# Side-chain changes in a minibinder for ribosome-binding factor A

The target is ribosome-binding factor A from Candidatus Izimaplasma.

Target sequence: MSRIDHLQTSILRALTNIYRRDVKDDAIGFMTITEVRLTNDYSYLTIYYTILGADNKRAAAGKALERSSRFVRSRLAQTVKMRKVPNLLFKYDESLDHGNLITEGLKKVLTEDE

Starting binder sequence: SEVEEIRRKFIELLRMIVALSQEKLRRKVEKHPHIFRVFIMKLGNFIFYLRENGKMTEELERALEEFARKNPALARELARAVNQ

Computed backbone of the complex, before any changes:
Amino acid sequence: MSRIDHLQTSILRALTNIYRRDVKDDAIGFMTITEVRLTNDYSYLTIYYTILGADNKRAAAGKALERSSRFVRSRLAQTVKMRKVPNLLFKYDESLDHGNLITEGLKKVLTEDE
Amino acid sequence: SEVEEIRRKFIELLRMIVALSQEKLRRKVEKHPHIFRVFIMKLGNFIFYLRENGKMTEELERALEEFARKNPALARELARAVNQ
């Protein structure tokens, strides 16, 4: 596993705990970070996320992530050793089609026969 | 409520996983690793929330116990996701 891969694993764990314990913004809802990608020069950290709940909560969750971004960035810098503290970019994880589709997509996988 | 609806959906999914033979489940995890990974991450976050807010139920606890008994590898992944 590369140095960047190890760092991305540590960052994902740290961010998950920051959102669980330190961020008190109900508009974020049941947000799950699925992946983080750090650029090789440490300038940008893309945080991929999804939410549980109705599709109409995506816009509010996105805005809440943006308004808490400075606080989260500061807390991340205190938690993970990095040469440079990246700017945070939030991107909804569309790879699961919709925010609720993990439950419906998994249900299809579990019921499909070979 | 939203919490109750989410809890019900997770109980249903846990029971569906338990109903599969270990061999069938293993093949599905191998074929669809990303879906199972994200399911475990979402469930882990939800369990953490429920415990922090005193909203765990006996029904979910029993579903989790049965899931863990039959699927120890996935249960270990779930435990890590809860305790990140």

All structures described here, and all gains, losses and unchanged outcomes, are computed rather than measured.

## The binder's termini and the target's C-terminal helix

Design 1 applies E2→S, V82→R and Q84→N to the starting binder, the initial reference, and predicted affinity is lower. S2 loses the salt bridge to target K57, a possible cause. R82 retains the backbone hydrogen bond to target R20, while the shorter N84 rearranges its hydrogen bonds around target R13, T16 and N17.

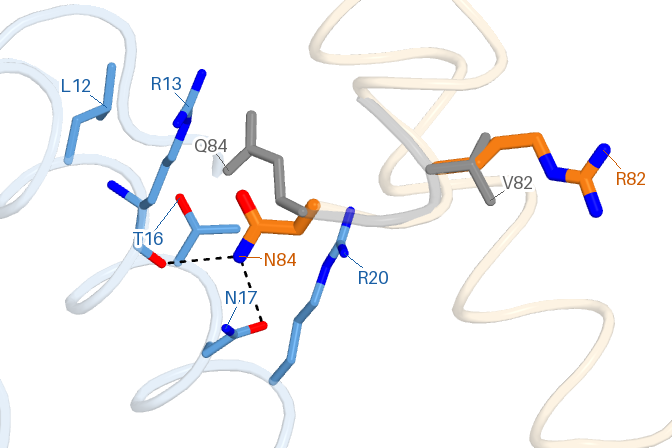
Q84→N and V82→R near target R13, T16, N17 and R20, with old side chains gray, new ones orange and target residues blue. In every panel, a dashed line is a polar contact in that particular model; the text goes by what most predictions agree on, which may be fewer bonds.

Design 2 combines I35→K, F46→D and A81→Y, leaving predicted affinity about the same. K35 exchanges hydrophobic contact with target I102 and L106 for a salt bridge to D97, which may compensate. D46 stays against target F30, and Y81 keeps the backbone bond to target R20. The reference stands, as it does after any tie.

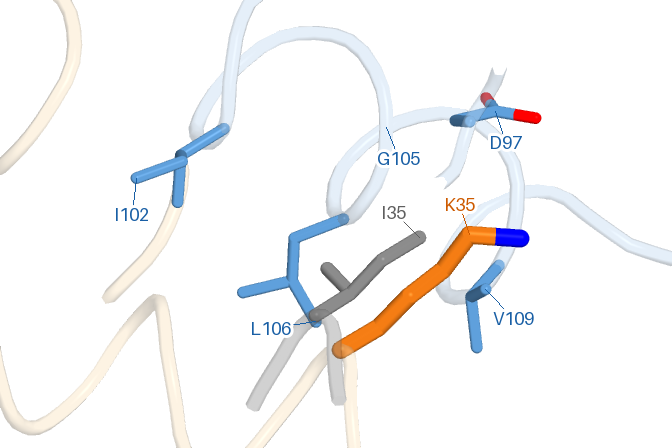
I35→K with target D97, I102, L106 and V109.

With F10→L, E12→Q and I17→R in design 3, the modelled interaction gets weaker. The smaller L10 no longer reaches target L52, and Q12 reduces the salt bridge with target K107 to a hydrogen bond. R17 places a charged residue against hydrophobic target L110. Any of these could contribute.

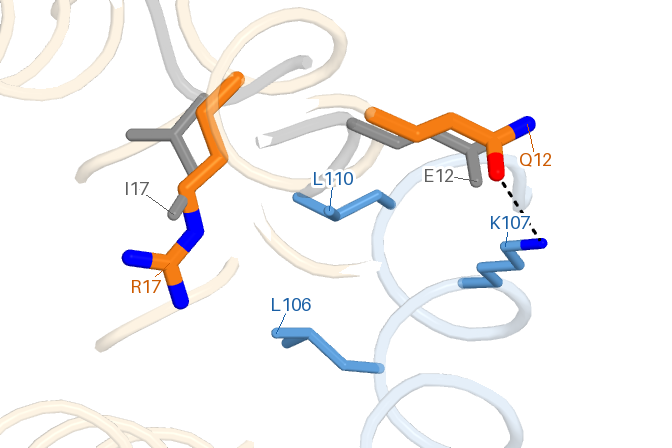
I17→R and E12→Q with target L106, K107 and L110.

Design 4 carries K28→V and M41→L, and predicted affinity holds steady. V28 still touches target V109 but cannot hydrogen-bond to the backbone of V109 and E112, while L41 only grazes target T32 to T34. The lysine's bonds appear dispensable here.

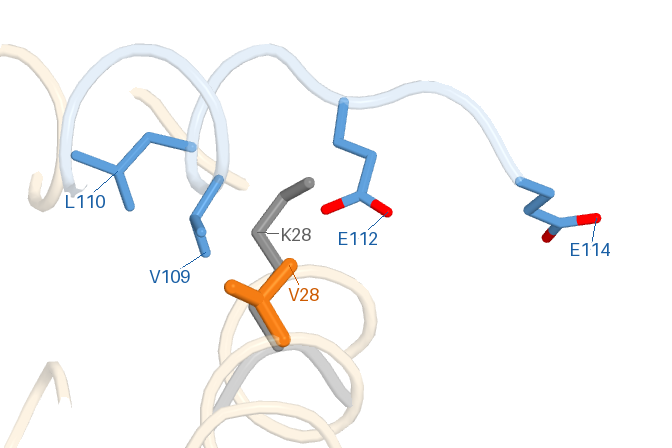
K28→V with target V109, L110, E112 and E114.

F39→L, F48→E and Q84→W give design 5 a much lower predicted affinity. L39 remains against target L106, and E48 gains a salt bridge to target R21. W84 lies along target L12, R13 and T16 without the former hydrogen bonds. Losing those bonds, or the aromatic bulk at binder positions 39 and 48, may outweigh the new charge pair.

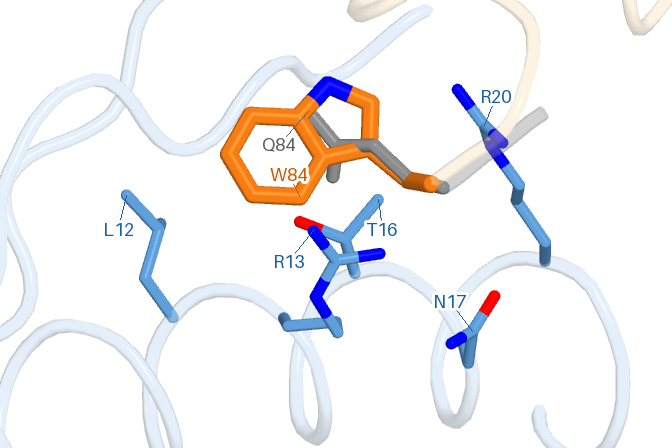
Q84→W with target L12, R13, T16 and N17.

In design 6, E2→W, I35→M and F48→Y make the modelled interaction weaker. W2 gives up the salt bridge to target K57 and settles on target F30, possibly displacing binder V3 and I6, which lose that contact. M35 shifts from target I102 toward L96 and G105, and Y48 loses target R21.

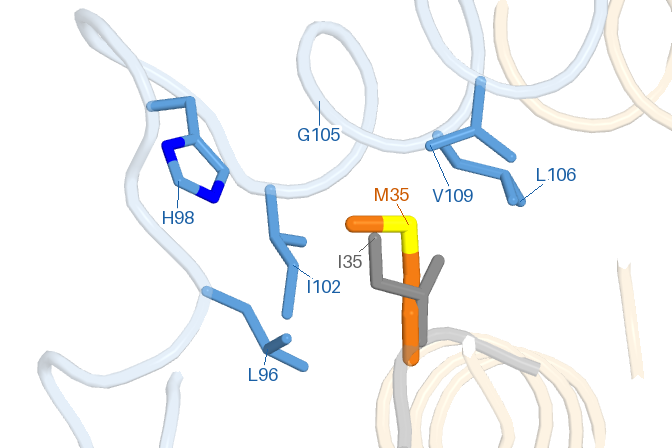
I35→M with target L96, I102, G105, L106 and V109.

## The target's strands and neighboring surfaces

Design 7 pairs E12→H with R37→S, and predicted affinity is much lower. In the reference, E12 forms a salt bridge with target K107 and R37 hydrogen-bonds to the backbone of target T34. The altered binder cannot be placed reliably on the target, so its contacts offer no explanation.

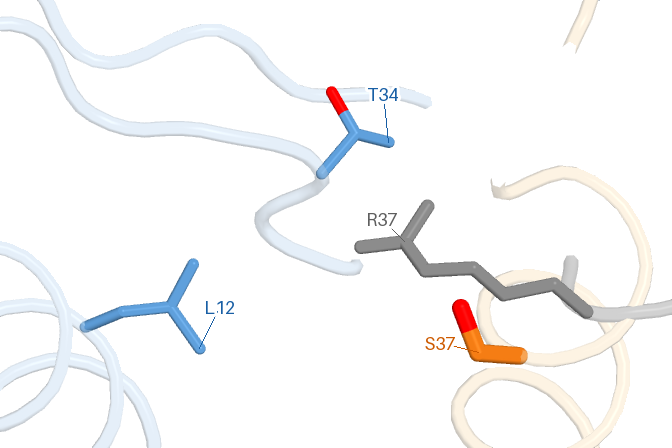
R37→S with target L12 and T34.

Design 8 introduces V3→F, I6→M and F46→E, and the modelled interaction gets weaker. F3 stays on target F30, but M6 and E46 both leave it, touching target L52 alone. Binder F10 and K42 lose L52 in turn. The original side chains seem to fit this hydrophobic patch better as a group.

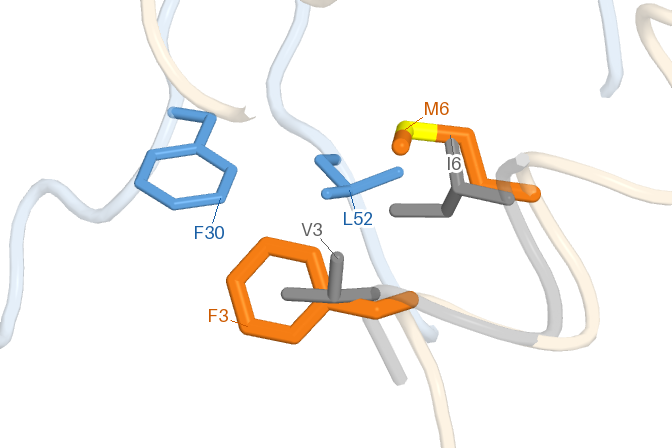
I6→M and V3→F with target F30 and L52.

With H34→R and N45→D in design 9, predicted affinity is higher. R34 keeps the histidine's contact with target L96 and adds salt bridges to target E35 and D93, plus a hydrogen bond to S95. D45 turns a hydrogen bond with target R20 into a salt bridge while still bonding to target T32. Charge complementarity probably explains the gain, although neither change is isolated. This design becomes the reference.

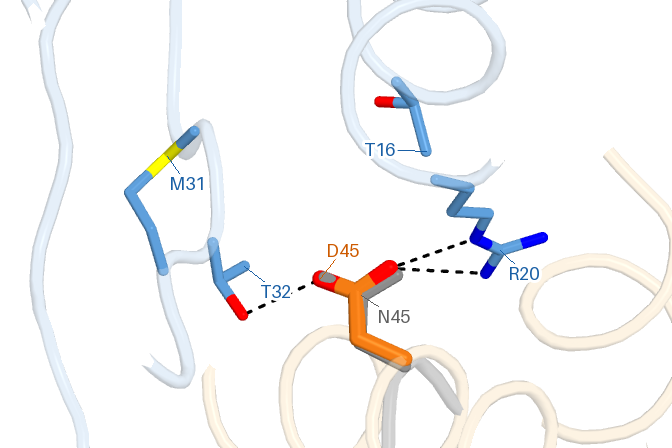
N45→D with target T16, R20, M31 and T32.

K9→G, R34→H and D45→W make the modelled interaction much weaker in design 10. H34 retains only target L96, and W45 rests against target R20, so the newly acquired salt bridges disappear. G9 removes a marginal contact with target N100 and T103, and glycine may also destabilize the binder's first helix.

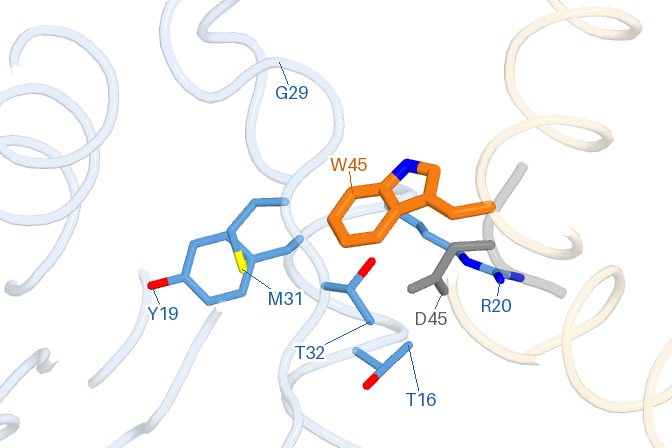
D45→W with target T16, Y19, R20 and T32.

Design 11, with V3→Q, E12→D and M41→S, has much lower predicted affinity. Q3 only brushes target F30, which binder I6 also loses. D12 keeps its charge but appears too short to reach target K107, and S41 loses target T34. Several separate parts of the interface thus loosen together.

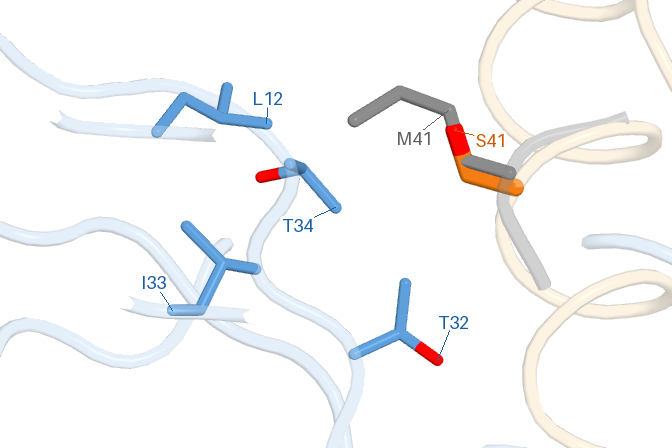
M41→S with target L12, T32, I33 and T34.

For design 12, F10→W and E12→W yield a weaker modelled interaction. W10 reaches beyond target L52 to I102 and T103. W12 lies against target K107 without a salt bridge, and binder M16 loses its contact with that lysine. The added aromatic surface apparently fails to make up for what it disturbs.

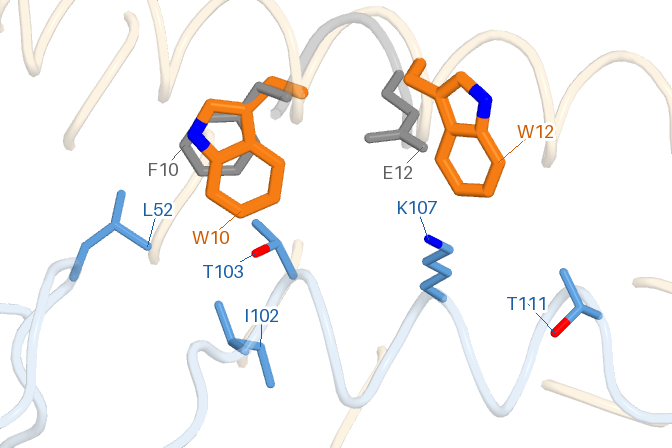
F10→W and E12→W with target L52, I102, T103 and K107.

Design 13 combines K9→Q, K42→A and N71→H, and predicted affinity is much higher. Q9 gains a hydrogen bond to target T103, while H71 has no stable target contact. A42 touches only target T32, whereas the lysine also met target L52 and I102 and hydrogen-bonded to T50. Removing a positive charge from these partly hydrophobic surroundings may spare the cost of shedding its water, but the individual effects are unresolved. All three changes enter the reference.

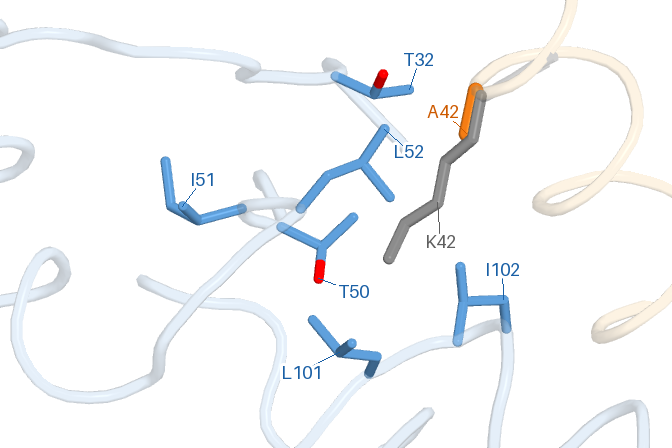
K42→A with target T32, T50, L52 and I102.

## The target's C-terminal helix and the loop before it

I35→L and E66→D leave the modelled interaction essentially unchanged in design 14. L35 covers target I102, L106 and V109 much as isoleucine does, though it misses G105, consistent with a conservative hydrophobic swap. Binder position 66 has no lasting target contact with either acid.

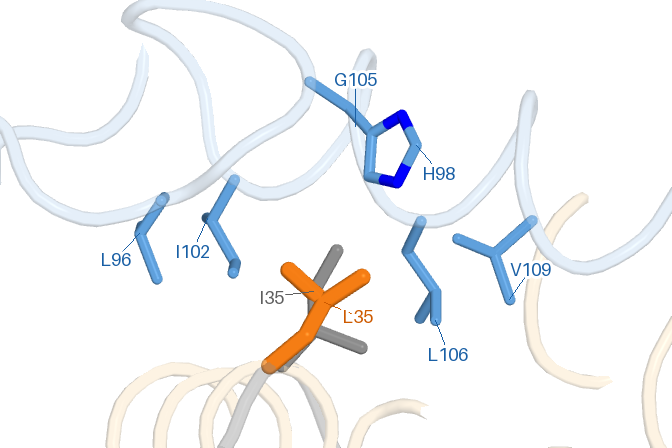
I35→L with target I102, G105, L106 and V109.

Design 15 carries Q9→S and L60→F, with predicted affinity similar to the reference. S9 touches target T103 without the hydrogen bond, and F60 makes no stable target contact. This suggests that the glutamine's bond is not the main source of the gain in design 13.

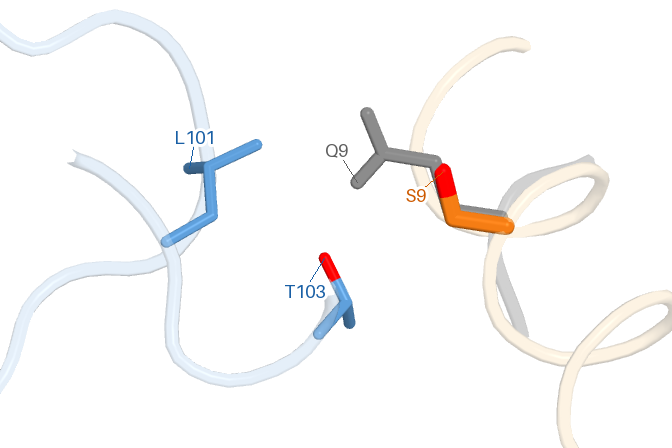
Q9→S with target L101 and T103.

With M16→K and R37→K in design 16, the modelled interaction is about as strong as before. K16 preserves contact with target K107 and L110, plausibly through the hydrocarbon part of its side chain. K37 loses the hydrogen bond to the backbone of target T34 at no evident net cost.

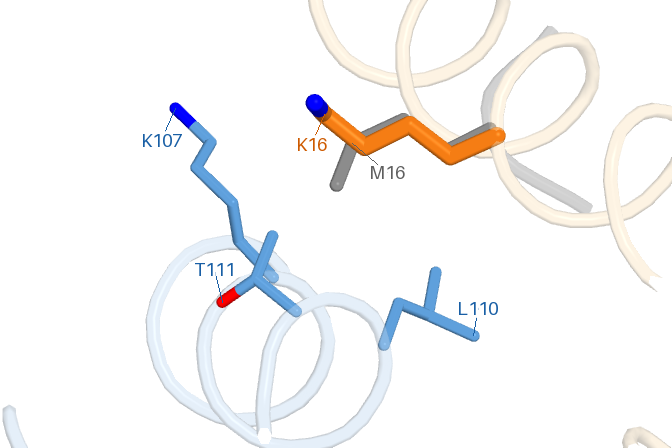
M16→K with target K107, L110 and T111.

In design 17, M16→H and A81→G have little effect on predicted affinity. H16 keeps target L110 but loses K107. G81 still hydrogen-bonds to target R20, as expected for a bond made by the binder's backbone, which needs no side chain.

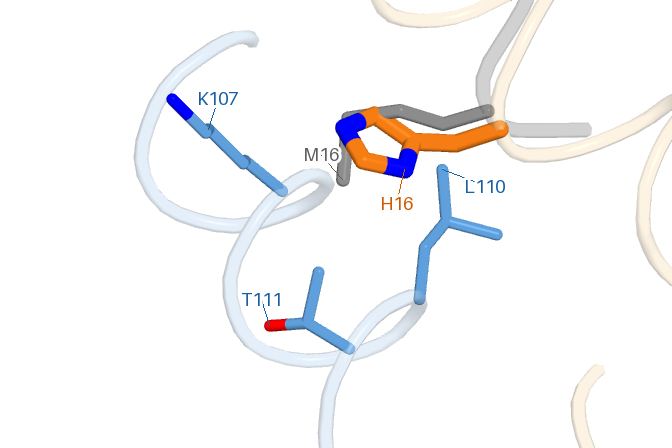
M16→H with target K107, L110 and T111.

Design 18 introduces E12→R, L20→V and R37→D, and predicted affinity stays level. R12 replaces the salt bridge with a like charge near target K107, D37 loses target T34, and V20 remains at the fringe of target L110. The contacts do not explain this tolerance, which cautions against blaming earlier losses on the E12 salt bridge alone.

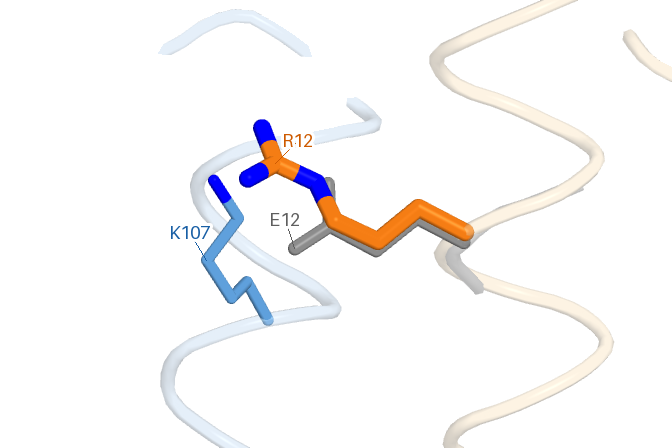
E12→R with target K107.

R34→Y, A42→E and F67→L leave the modelled interaction comparable in design 19. Y34 trades salt bridges for hydrogen bonds to target T34 and D93 while keeping L96, and L67 has no stable target contact. E42 restores the contacts that lysine once made with target T50, L52 and I102. This hints that the lysine's drawback lies in its positive charge more than its size.

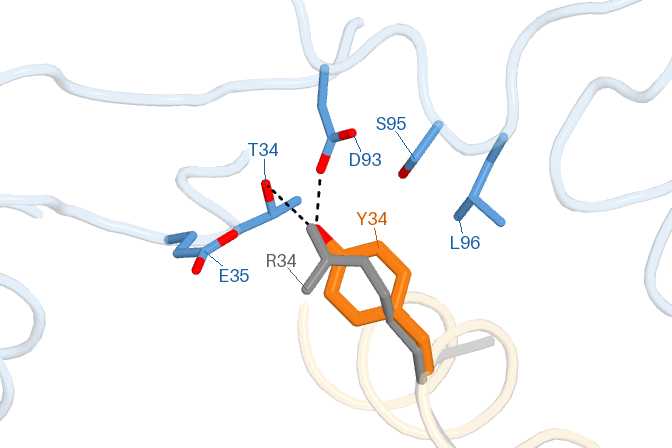
R34→Y with target T34, E35, D93 and L96.

## The interface as a whole

Design 13 is the best overall, with much higher predicted affinity than the starting binder and a confidently modelled interface. It carries K9→Q, H34→R, K42→A, N45→D and N71→H.

Final binder sequence: SEVEEIRRQFIELLRMIVALSQEKLRRKVEKHPRIFRVFIMALGDFIFYLRENGKMTEELERALEEFARKHPALARELARAVNQ

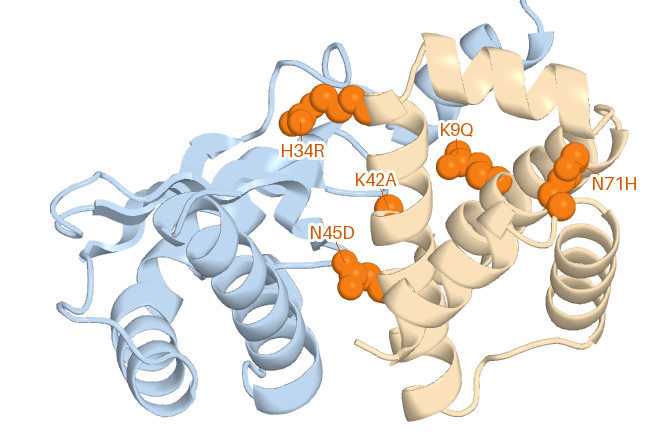
The whole final complex, with the target pale blue, the binder pale orange and side chains that differ from the start as orange spheres.

The predictions favor hydrophobic coverage of two target surfaces. Binder V3, I6, F10, F46 and Y49 cover the patch around target F30 and L52. Binder L13, I17, I35, F36, V38 and F39 line the target helix from I102 to L110, although several of these are never varied. Designs that replace binder F48 or Q84, beside the target helix spanning R13 to R21, or remove the E2 salt bridge to target K57, all have lower predicted affinity, always alongside other changes.

Around these surfaces, the predictions favor matched polar groups: aspartate at binder position 45 facing target R20, and arginine at 34 facing target E35 and D93, with a hydrogen-bonding tyrosine apparently tolerated there. At binder position 42, alanine or glutamate seems preferable to lysine. Binder positions 16, 28 and 81 accept other side chains, while results at 12 and 37 depend on the design.

The models argue against combinations that strip the polar partners from binder positions 34 and 45, or that disturb the packing around target F30 and L52 with bulkier or more polar residues. Extra contact alone does not ensure higher predicted affinity.